The target is a SnoaL-like domain-containing protein from Actinomycetes.

Target sequence: MDGMVATLATDVELVSPISGRMVFRGRDDLRVLLAAIYGSLRELKWADAVGDATVAVAVSEGNVAGIRITDALVFDLDESGQIRRLRPHLRPLLAIIVFTAMLGPKMARHLGVVRRALSRP

Starting binder sequence: MAPLSKRERIERQRHRLRIAELLLRFAEGWRYENGPPGHFDDDGIARIREFVRRQREALEAIEAAPQ

Predicted starting complex, target first:
């Protein structure tokens, strides 16, 4: 069992911080997306976590292309404690723009993932 | 606002610890599957382990405190 995938529900979703209509679904697509995301982030650290058994928020800080980026990542957890939905909330704007620009080329090799995220299920 | 009972403080801190442990499992699993660095390198994993340790120590402190 892949350790990261074991923390994600089989029907996991990640809602894009840029558009609520862009939703990545399923462990396979999220593996591709998360590889691109964590390949672009440096010095990632988690500063705080709050929540309960169903909803949690983890606050993190990191660096993208030398620019500080912060995230208040909302986790929706299912009854088994697996992550059912990830909703990142990023700041500041410049970091988001740079991050998006770095992700674009990485995701261009995976257009099926992007197309599915923009398509109705 | 009434202060939280010892039981309520324990429950809240247990959730915080559970979240921290989930983040660690996620990061360690990522490292195992995807190899080294720039994602969750040794320093990154160490930072998450320290975060977990802090949450565990906070729970122990609440458990040890008088009512």
């Amino acid at each position: 069992m892949d350790g990261m995938v074991a923390t994600l529900a089989t029907d996991v979703e990640l809602v894009s911080p840029i558009s609520g209509r862009m939703v990545f679904r399923g462990r396979d697509d999220l593996r591709v997306l998360l590889a691109a995301i964590y390949g672009s982030l440096r010095e990632l650290k988690w500063a705080d976590a709050v929540g309960d058994a169903t909803v949690a928020v983890a606050v993190s800080e990191g660096n993208v292309a030398g620019i500080r980026i912060t995230d208040a990542l909302v986790f929706d957890l299912d009854e088994s404690g697996q992550i059912r939905r990830l909703r990142p909330h990023l700041r500041p704007l410049l970091a988001i723009i740079v991050f998006t620009a770095m992700l674009g080329p990485k995701m261009a090799r995976h257009l099926g993932v992007v197309r599915r995220a923009l398509s109705r299920p | 606002m009434a202060p939280l009972s010892k039981r309520e403080r324990i429950e809240r801190q247990r959730h915080r610890l559970r979240i921290a442990e989930l983040l660690l499992r996620f990061a360690e699993g990522w490292r195992y599957e995807n190899g080294p660095p720039g994602h969750f390198d040794d320093d990154g994993i160490a930072r998450i382990r320290e975060f977990v340790r802090r949450q565990r120590e906070a729970l122990e402190a609440i458990e040890a405190a008088p009512q």

All structures and outcomes here come from a structure prediction model rather than from measurements, so real binding may differ.

What happens when the starting binder takes Tyr32Lys in its first helix and Arg47Asp in its second?

Result: The predicted effect is positive, and this variant becomes the incumbent, the best design so far, on which later variants are built and against which they are judged. The starting binder cannot be placed reliably on the target. Now Asp47 rests against the target's Lys45, while the binder's Lys32 has no consistent partner. Replacing a positive charge with a negative one beside a lysine plausibly helps, though either mutation could be responsible.

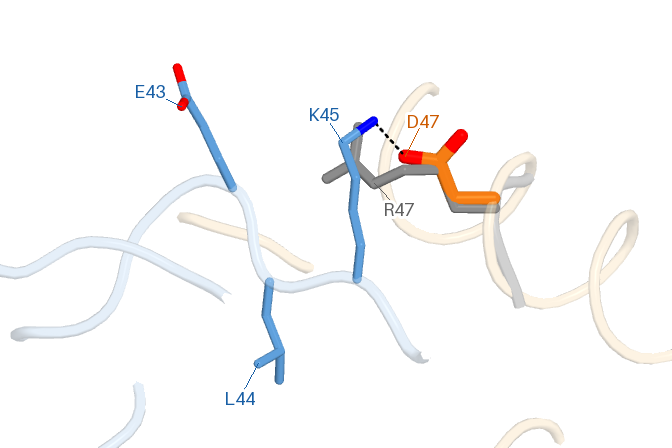
Arg47Asp is shown near target residues Glu43, Leu44 and Lys45, with the old side chain gray, the new one orange and the target's residues blue. Throughout, dashed lines are the polar contacts of just the one model drawn; only those that persist from model to model count as bonds in the text.

How does Glu33Val, in the binder's first helix, compare?

Result: Its predicted effect is negative, so the incumbent stays. Glu33 lies against the target's Met1, and with valine the binder's placement becomes uncertain. Valine removes a charge and is less suited to a helix, either of which could matter.

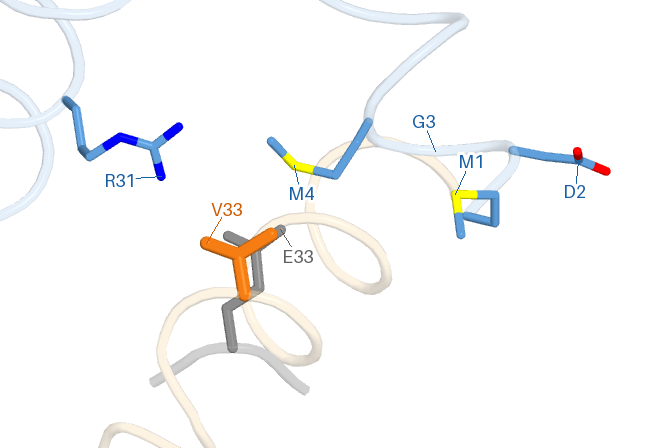
Glu33Val is shown with target residues Met1 through Met4 and Arg31.

What does His39Met do in the loop between the binder's helices?

Result: The predicted effect is neutral, and the mutation is not kept. His39 touches the target's Tyr38 and hydrogen-bonds to the backbone of its Leu41. Methionine gives up that bond but packs against target residues Tyr38, Leu41 and Leu44, perhaps an even trade of polar for nonpolar contact.

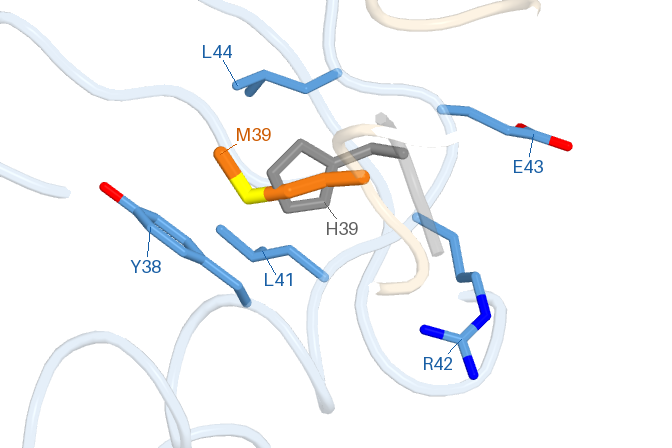
His39Met is shown with target residues including Tyr38, Leu41 and Leu44.

And methionine in the binder's second helix, as Asp47Met?

Result: Here the predicted effect is negative, and Asp47 stays. Aspartate sits against the target's Lys45, whereas the methionine variant has no dependable placement. Since the binder's Lys32 is unchanged, this suggests that aspartate contributes in its own right, probably through its complementary charge.

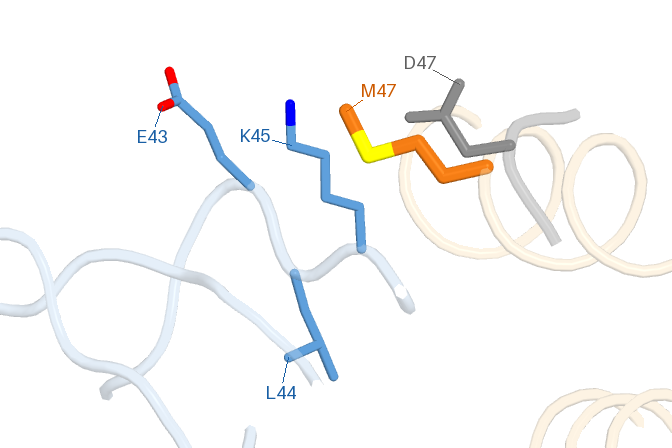
Asp47Met is shown beside target residues Glu43, Leu44 and Lys45.

What follows from Phe51Ile, a turn further along that helix?

Result: The predicted effect is strongly negative, so Phe51 remains. Its ring lies along a target strand, from Trp46 through Ala49. With isoleucine, the model cannot settle on a complex. Both residues are hydrophobic, but a branched chain may be a poor substitute for a broad, flat ring.

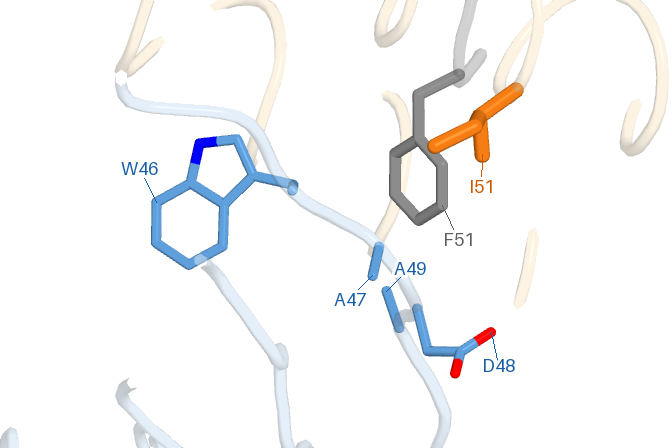
Phe51Ile is shown with target residues Trp46 through Ala49.

How do Arg16Met and Arg25Lys fare together in the binder's first helix?

Result: The pair has a strongly negative predicted effect and is dropped. In the incumbent, Arg16 leans on the target's Val50 and Arg25 only grazes its Thr7. The variant has no clear docking arrangement. The fuller contact makes position 16 the likelier cause, but this pair cannot establish that.

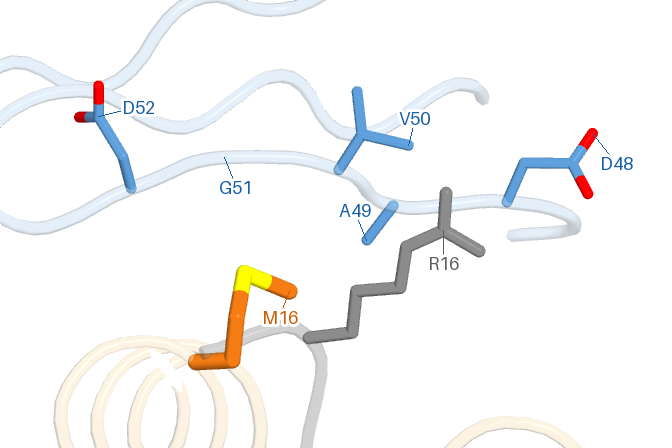
Arg16Met is shown with target residues Asp48 through Asp52.

What if binder position 16 changes alone, through Arg16Tyr?

Result: Again the predicted effect is strongly negative, and arginine stays. The modelled complex, in which Arg16 meets the target's Val50, becomes unreliable with tyrosine. The target's Asp48 and Asp52 are nearby, so a long, positively charged side chain may suit this patch better than uncharged tyrosine or methionine.

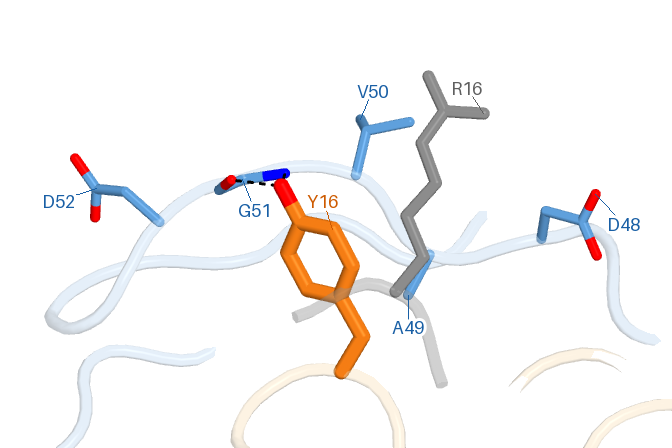
Arg16Tyr is shown with target residues Asp48 through Asp52.

What comes of Leu23Ala, midway along the binder's first helix?

Result: A strongly negative predicted effect leaves the incumbent in place. Leu23 packs against the target's Trp46, and the alanine variant finds no well-defined position. A lone methyl group probably cannot reach the tryptophan ring, leaving a gap in the hydrophobic interface.

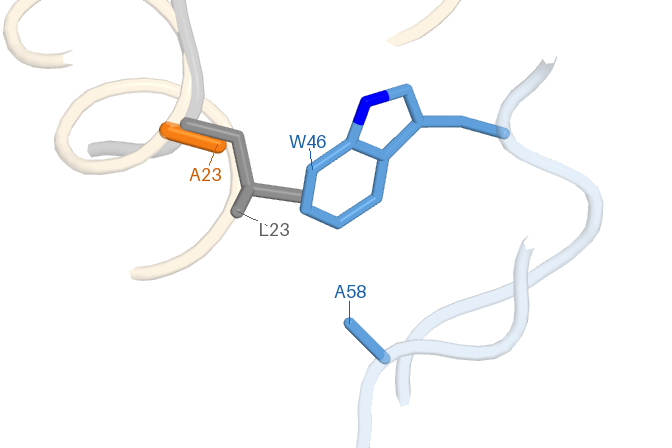
Leu23Ala is shown with target residues Trp46 and Ala58.

How does the binder respond to Glu33Trp in its first helix plus His39Trp in its loop?

Result: The predicted effect is negative, and neither is retained. Trp33 keeps glutamate's contact with the target's Met1 and adds its Asp2. Trp39 touches target residues Tyr38 and Gly39 but lacks histidine's hydrogen bond to the target's Leu41 backbone. The added bulk may not repay the lost polar chemistry, though the two mutations cannot be separated.

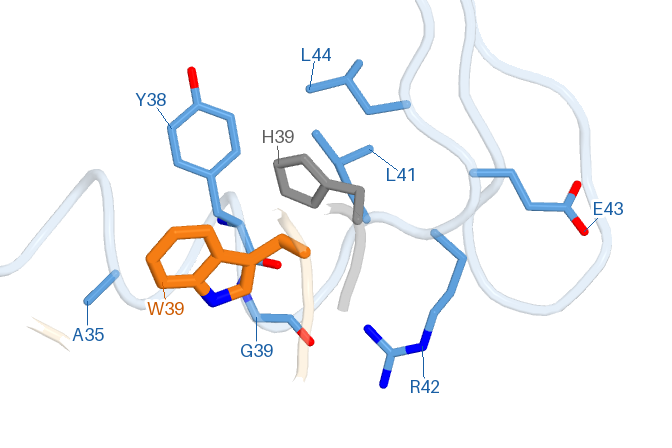
His39Trp is shown with target residues including Tyr38, Gly39 and Leu41.

What about Glu33Gly on its own in the binder's first helix?

Result: This is also negative in its predicted effect, so Glu33 stays. Glycine removes the side chain that meets the target's Met1, and the docking becomes doubtful. Greater backbone flexibility could contribute, but loss of the acidic group is what glycine shares with valine and tryptophan here.

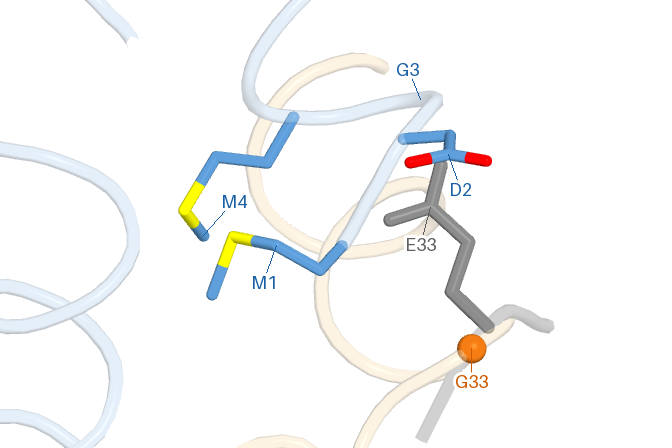
Glu33Gly is shown with target residues Met1 through Met4.

Where does Ile48Val, in the second helix, leave the binder?

Result: The predicted effect is positive, and Val48 joins Lys32 and Asp47 in the incumbent. Isoleucine packs against the target's Trp46, which the shorter valine only brushes. Elsewhere, the binder's Glu33 gains a hydrogen bond to the backbone of the target's Met4. The binder may seat a little differently, but the local contacts do not explain the gain.

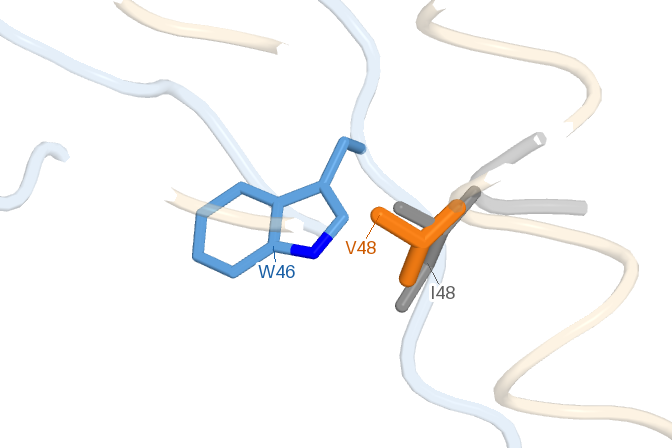
Ile48Val is shown beside the target's Trp46.

What does Glu33Asp do in the first helix of this incumbent?

Result: The predicted effect is neutral, and Glu33 is retained. Both acids hydrogen-bond to the target's Met4 backbone, but aspartate trades a salt bridge with the target's Arg31 for contact with its Gly3. The binder's Gly29 gains a backbone hydrogen bond to that same Met4. Binder Trp30 switches from packing against the target's Leu34 to bonding with its backbone, and reaches target Gly39. These changes appear to balance.

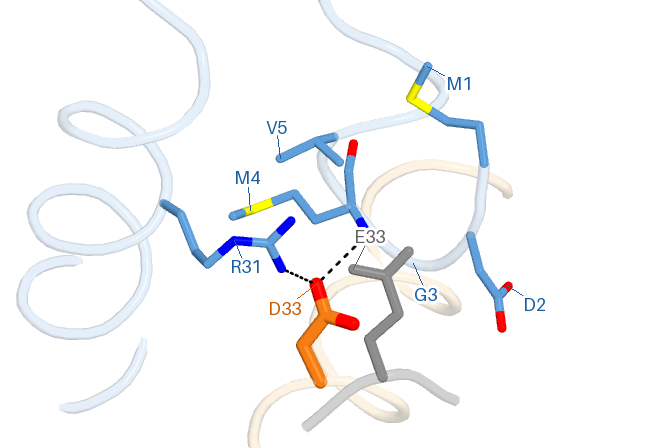
Glu33Asp is shown with target residues including Gly3, Met4 and Arg31.

How does Phe26Ala, in the binder's first helix, turn out?

Result: Its predicted effect is negative, and the ring stays. Phe26 spans target residues Met4, Thr7, Leu34 and Tyr38, of which alanine reaches only Met4. The binder's Glu33 also loses its hydrogen bond to that methionine's backbone. This largely nonpolar patch seems to need a large side chain to cover it.

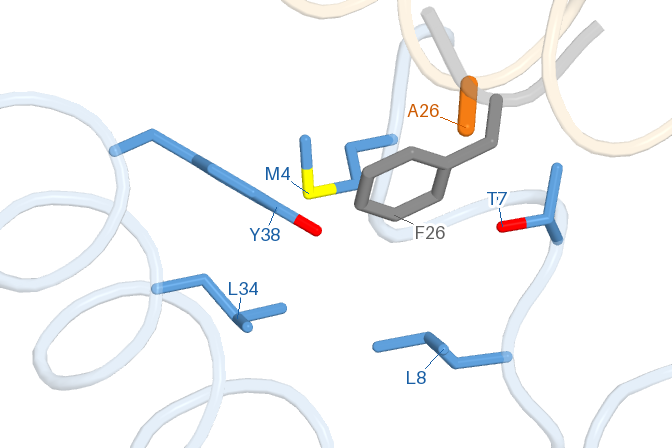
Phe26Ala is shown with target residues Met4, Thr7, Leu8, Leu34 and Tyr38.

What happens with Trp30Gln in the binder's first helix and Phe40Arg in its loop?

Result: Together they have a strongly negative predicted effect and are set aside. Trp30 covers target residues Met4, Leu34, Ala35 and Tyr38, while Phe40 meets the target's Tyr38 and Leu44. With both rings replaced, no reliable complex emerges. Polar side chains probably match this surface poorly, although each mutation's share is unknown.

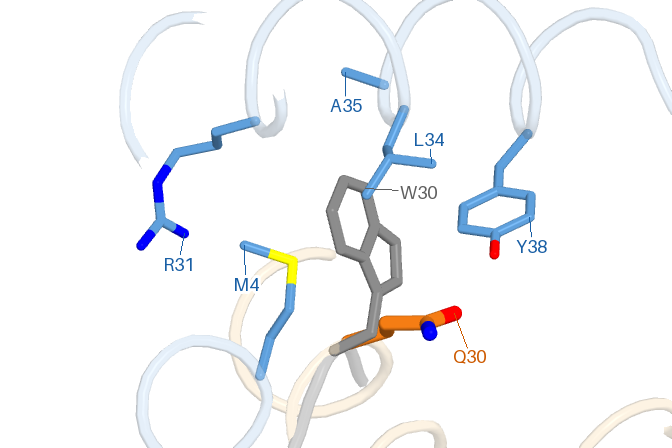
Trp30Gln is shown with the variant laid onto the earlier design's pose, near target residues Met4, Arg31, Leu34, Ala35 and Tyr38.

How does Phe51Ile fare now that the binder's second helix carries Val48?

Result: The predicted effect is once more strongly negative, and the incumbent stands. Phe51 still covers the target's Trp46 through Ala49, and isoleucine again leaves the placement unresolved. Seeing this in both backgrounds strengthens the inference that the ring's size and shape matter.

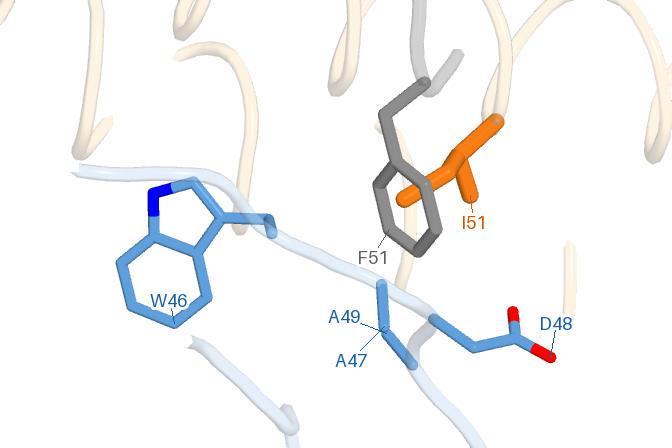
Phe51Ile is shown beside target residues Trp46, Ala47, Asp48 and Ala49.

What about the neighbouring mutations Gly29Ile and Trp30Ala in the binder's first helix?

Result: Their predicted effect is strongly negative, so neither carries forward. Gly29 skims the target's Gly3 and Met4, and Trp30 reaches from that methionine to the target helix bearing Tyr38. The variant cannot be docked with confidence. Isoleucine may crowd a close approach, alanine may leave a cavity, or both.

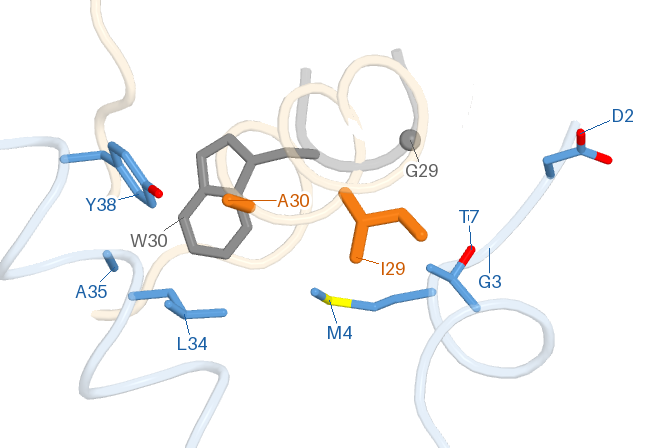
Trp30Ala and Gly29Ile are shown with target residues including Gly3, Met4, Leu34 and Tyr38.

How do Leu23Phe in the binder's first helix and His39Thr in its loop combine?

Result: The predicted effect is negative, and the incumbent is unchanged. Phe23 keeps leucine's contacts with the target's Trp46 and Phe75 and adds its Ala58. Where His39 simply rests on the target's Tyr38, Thr39 also hydrogen-bonds to the backbone at target Tyr38 and Leu41 and touches Leu44.

Elsewhere, binder Asp47 forms a salt bridge with target Lys45, and binder Trp30 shifts as it does with Glu33Asp, but binder Ile19 loses the target's Val50. The larger ring might displace the helix, though the contacts give no clear explanation. New contacts alone do not guarantee a better prediction.

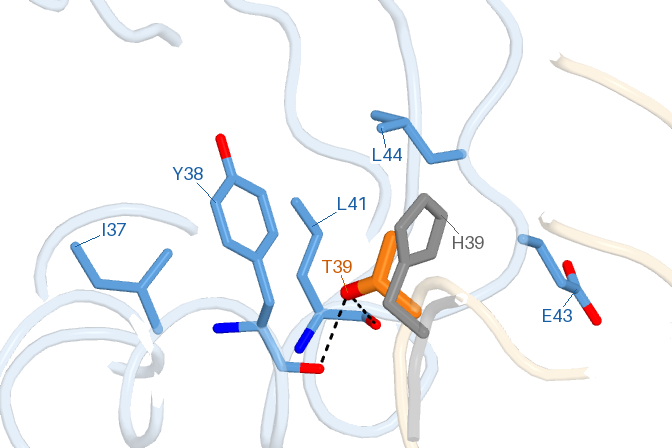
His39Thr is shown with target residues including Tyr38, Leu41 and Leu44.

What does His39Ala do alone in the binder's loop?

Result: The predicted effect is strongly positive, and Ala39 enters the incumbent. Histidine contacts only the target's Tyr38. Alanine nestles against target residues Tyr38, Leu41 and Leu44, and its backbone hydrogen-bonds to the backbones of Tyr38 and Leu41. Binder Trp30 again trades packing on the target's Leu34 for a bond to its backbone and contact with target Gly39, while binder Glu33 loses its bond to target Met4.

A small side chain probably lets the loop approach closely enough for the backbones to pair. Bulkier methionine and tryptophan show no such pairing. Threonine does, but its effect cannot be separated from that of Leu23Phe.

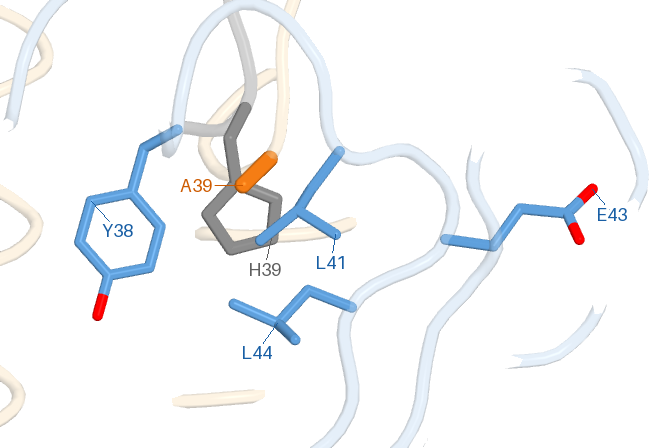
His39Ala is shown with target residues Tyr38, Leu41, Glu43 and Leu44.

How does His15Asp, in the binder's first helix, compare?

Result: The predicted effect is neutral, and His15 stays. Histidine touches target residues Gly51, Asp52 and Ala53, whereas aspartate touches only Asp52. Neither the reduced contact nor the neighbouring like charges carry an evident cost, suggesting a tolerant edge of the interface.

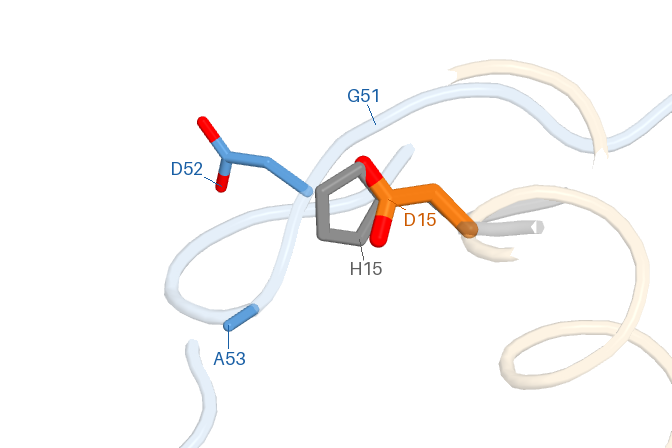
His15Asp is shown with target residues Gly51, Asp52 and Ala53.

The best design overall carries Tyr32Lys, His39Ala, Arg47Asp and Ile48Val. Their combined predicted effect relative to the start is strongly positive, and the interface is modelled with confidence.

Final binder sequence: MAPLSKRERIERQRHRLRIAELLLRFAEGWRKENGPPGAFDDDGIADVREFVRRQREALEAIEAAPQ

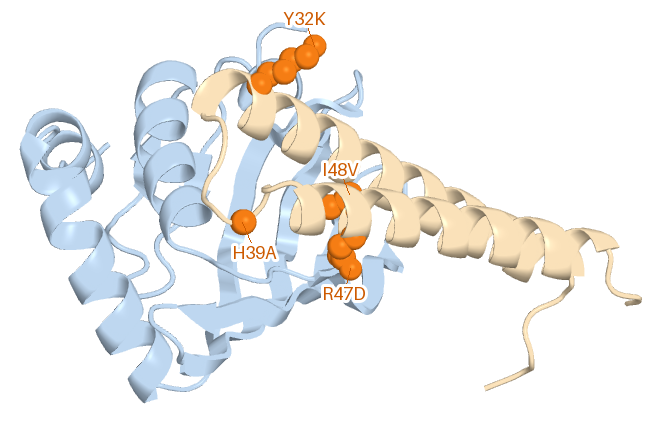
The whole final complex is shown with the target pale blue, the binder pale orange and the side chains that differ from the start as orange spheres.

For this target, the predictions favor a broad hydrophobic face with well-placed rings. The binder's Phe26 and Trp30 cover the target surface around Met4, Leu34 and Tyr38, and binder Phe40 extends that cover to target Leu44, although Trp30 and Phe40 are changed only in paired mutations. The binder's Leu23 and Phe51 meet the target's Trp46, while binder Ile19 and Leu22, neither of them varied, pack against target Phe75. Smaller side chains are favored at binder position 48, as valine, and especially at 39, where alanine accompanies backbone pairing with the target.

Around that face, the predictions favor complementary charges: binder Arg16 forming a salt bridge with target Asp48, an acid at binder position 33 near target Arg31 and Met4, and binder Asp47 beside target Lys45. They argue against removing those charges, shrinking the binder's Leu23 to alanine, or replacing its interface rings with small, branched or polar side chains.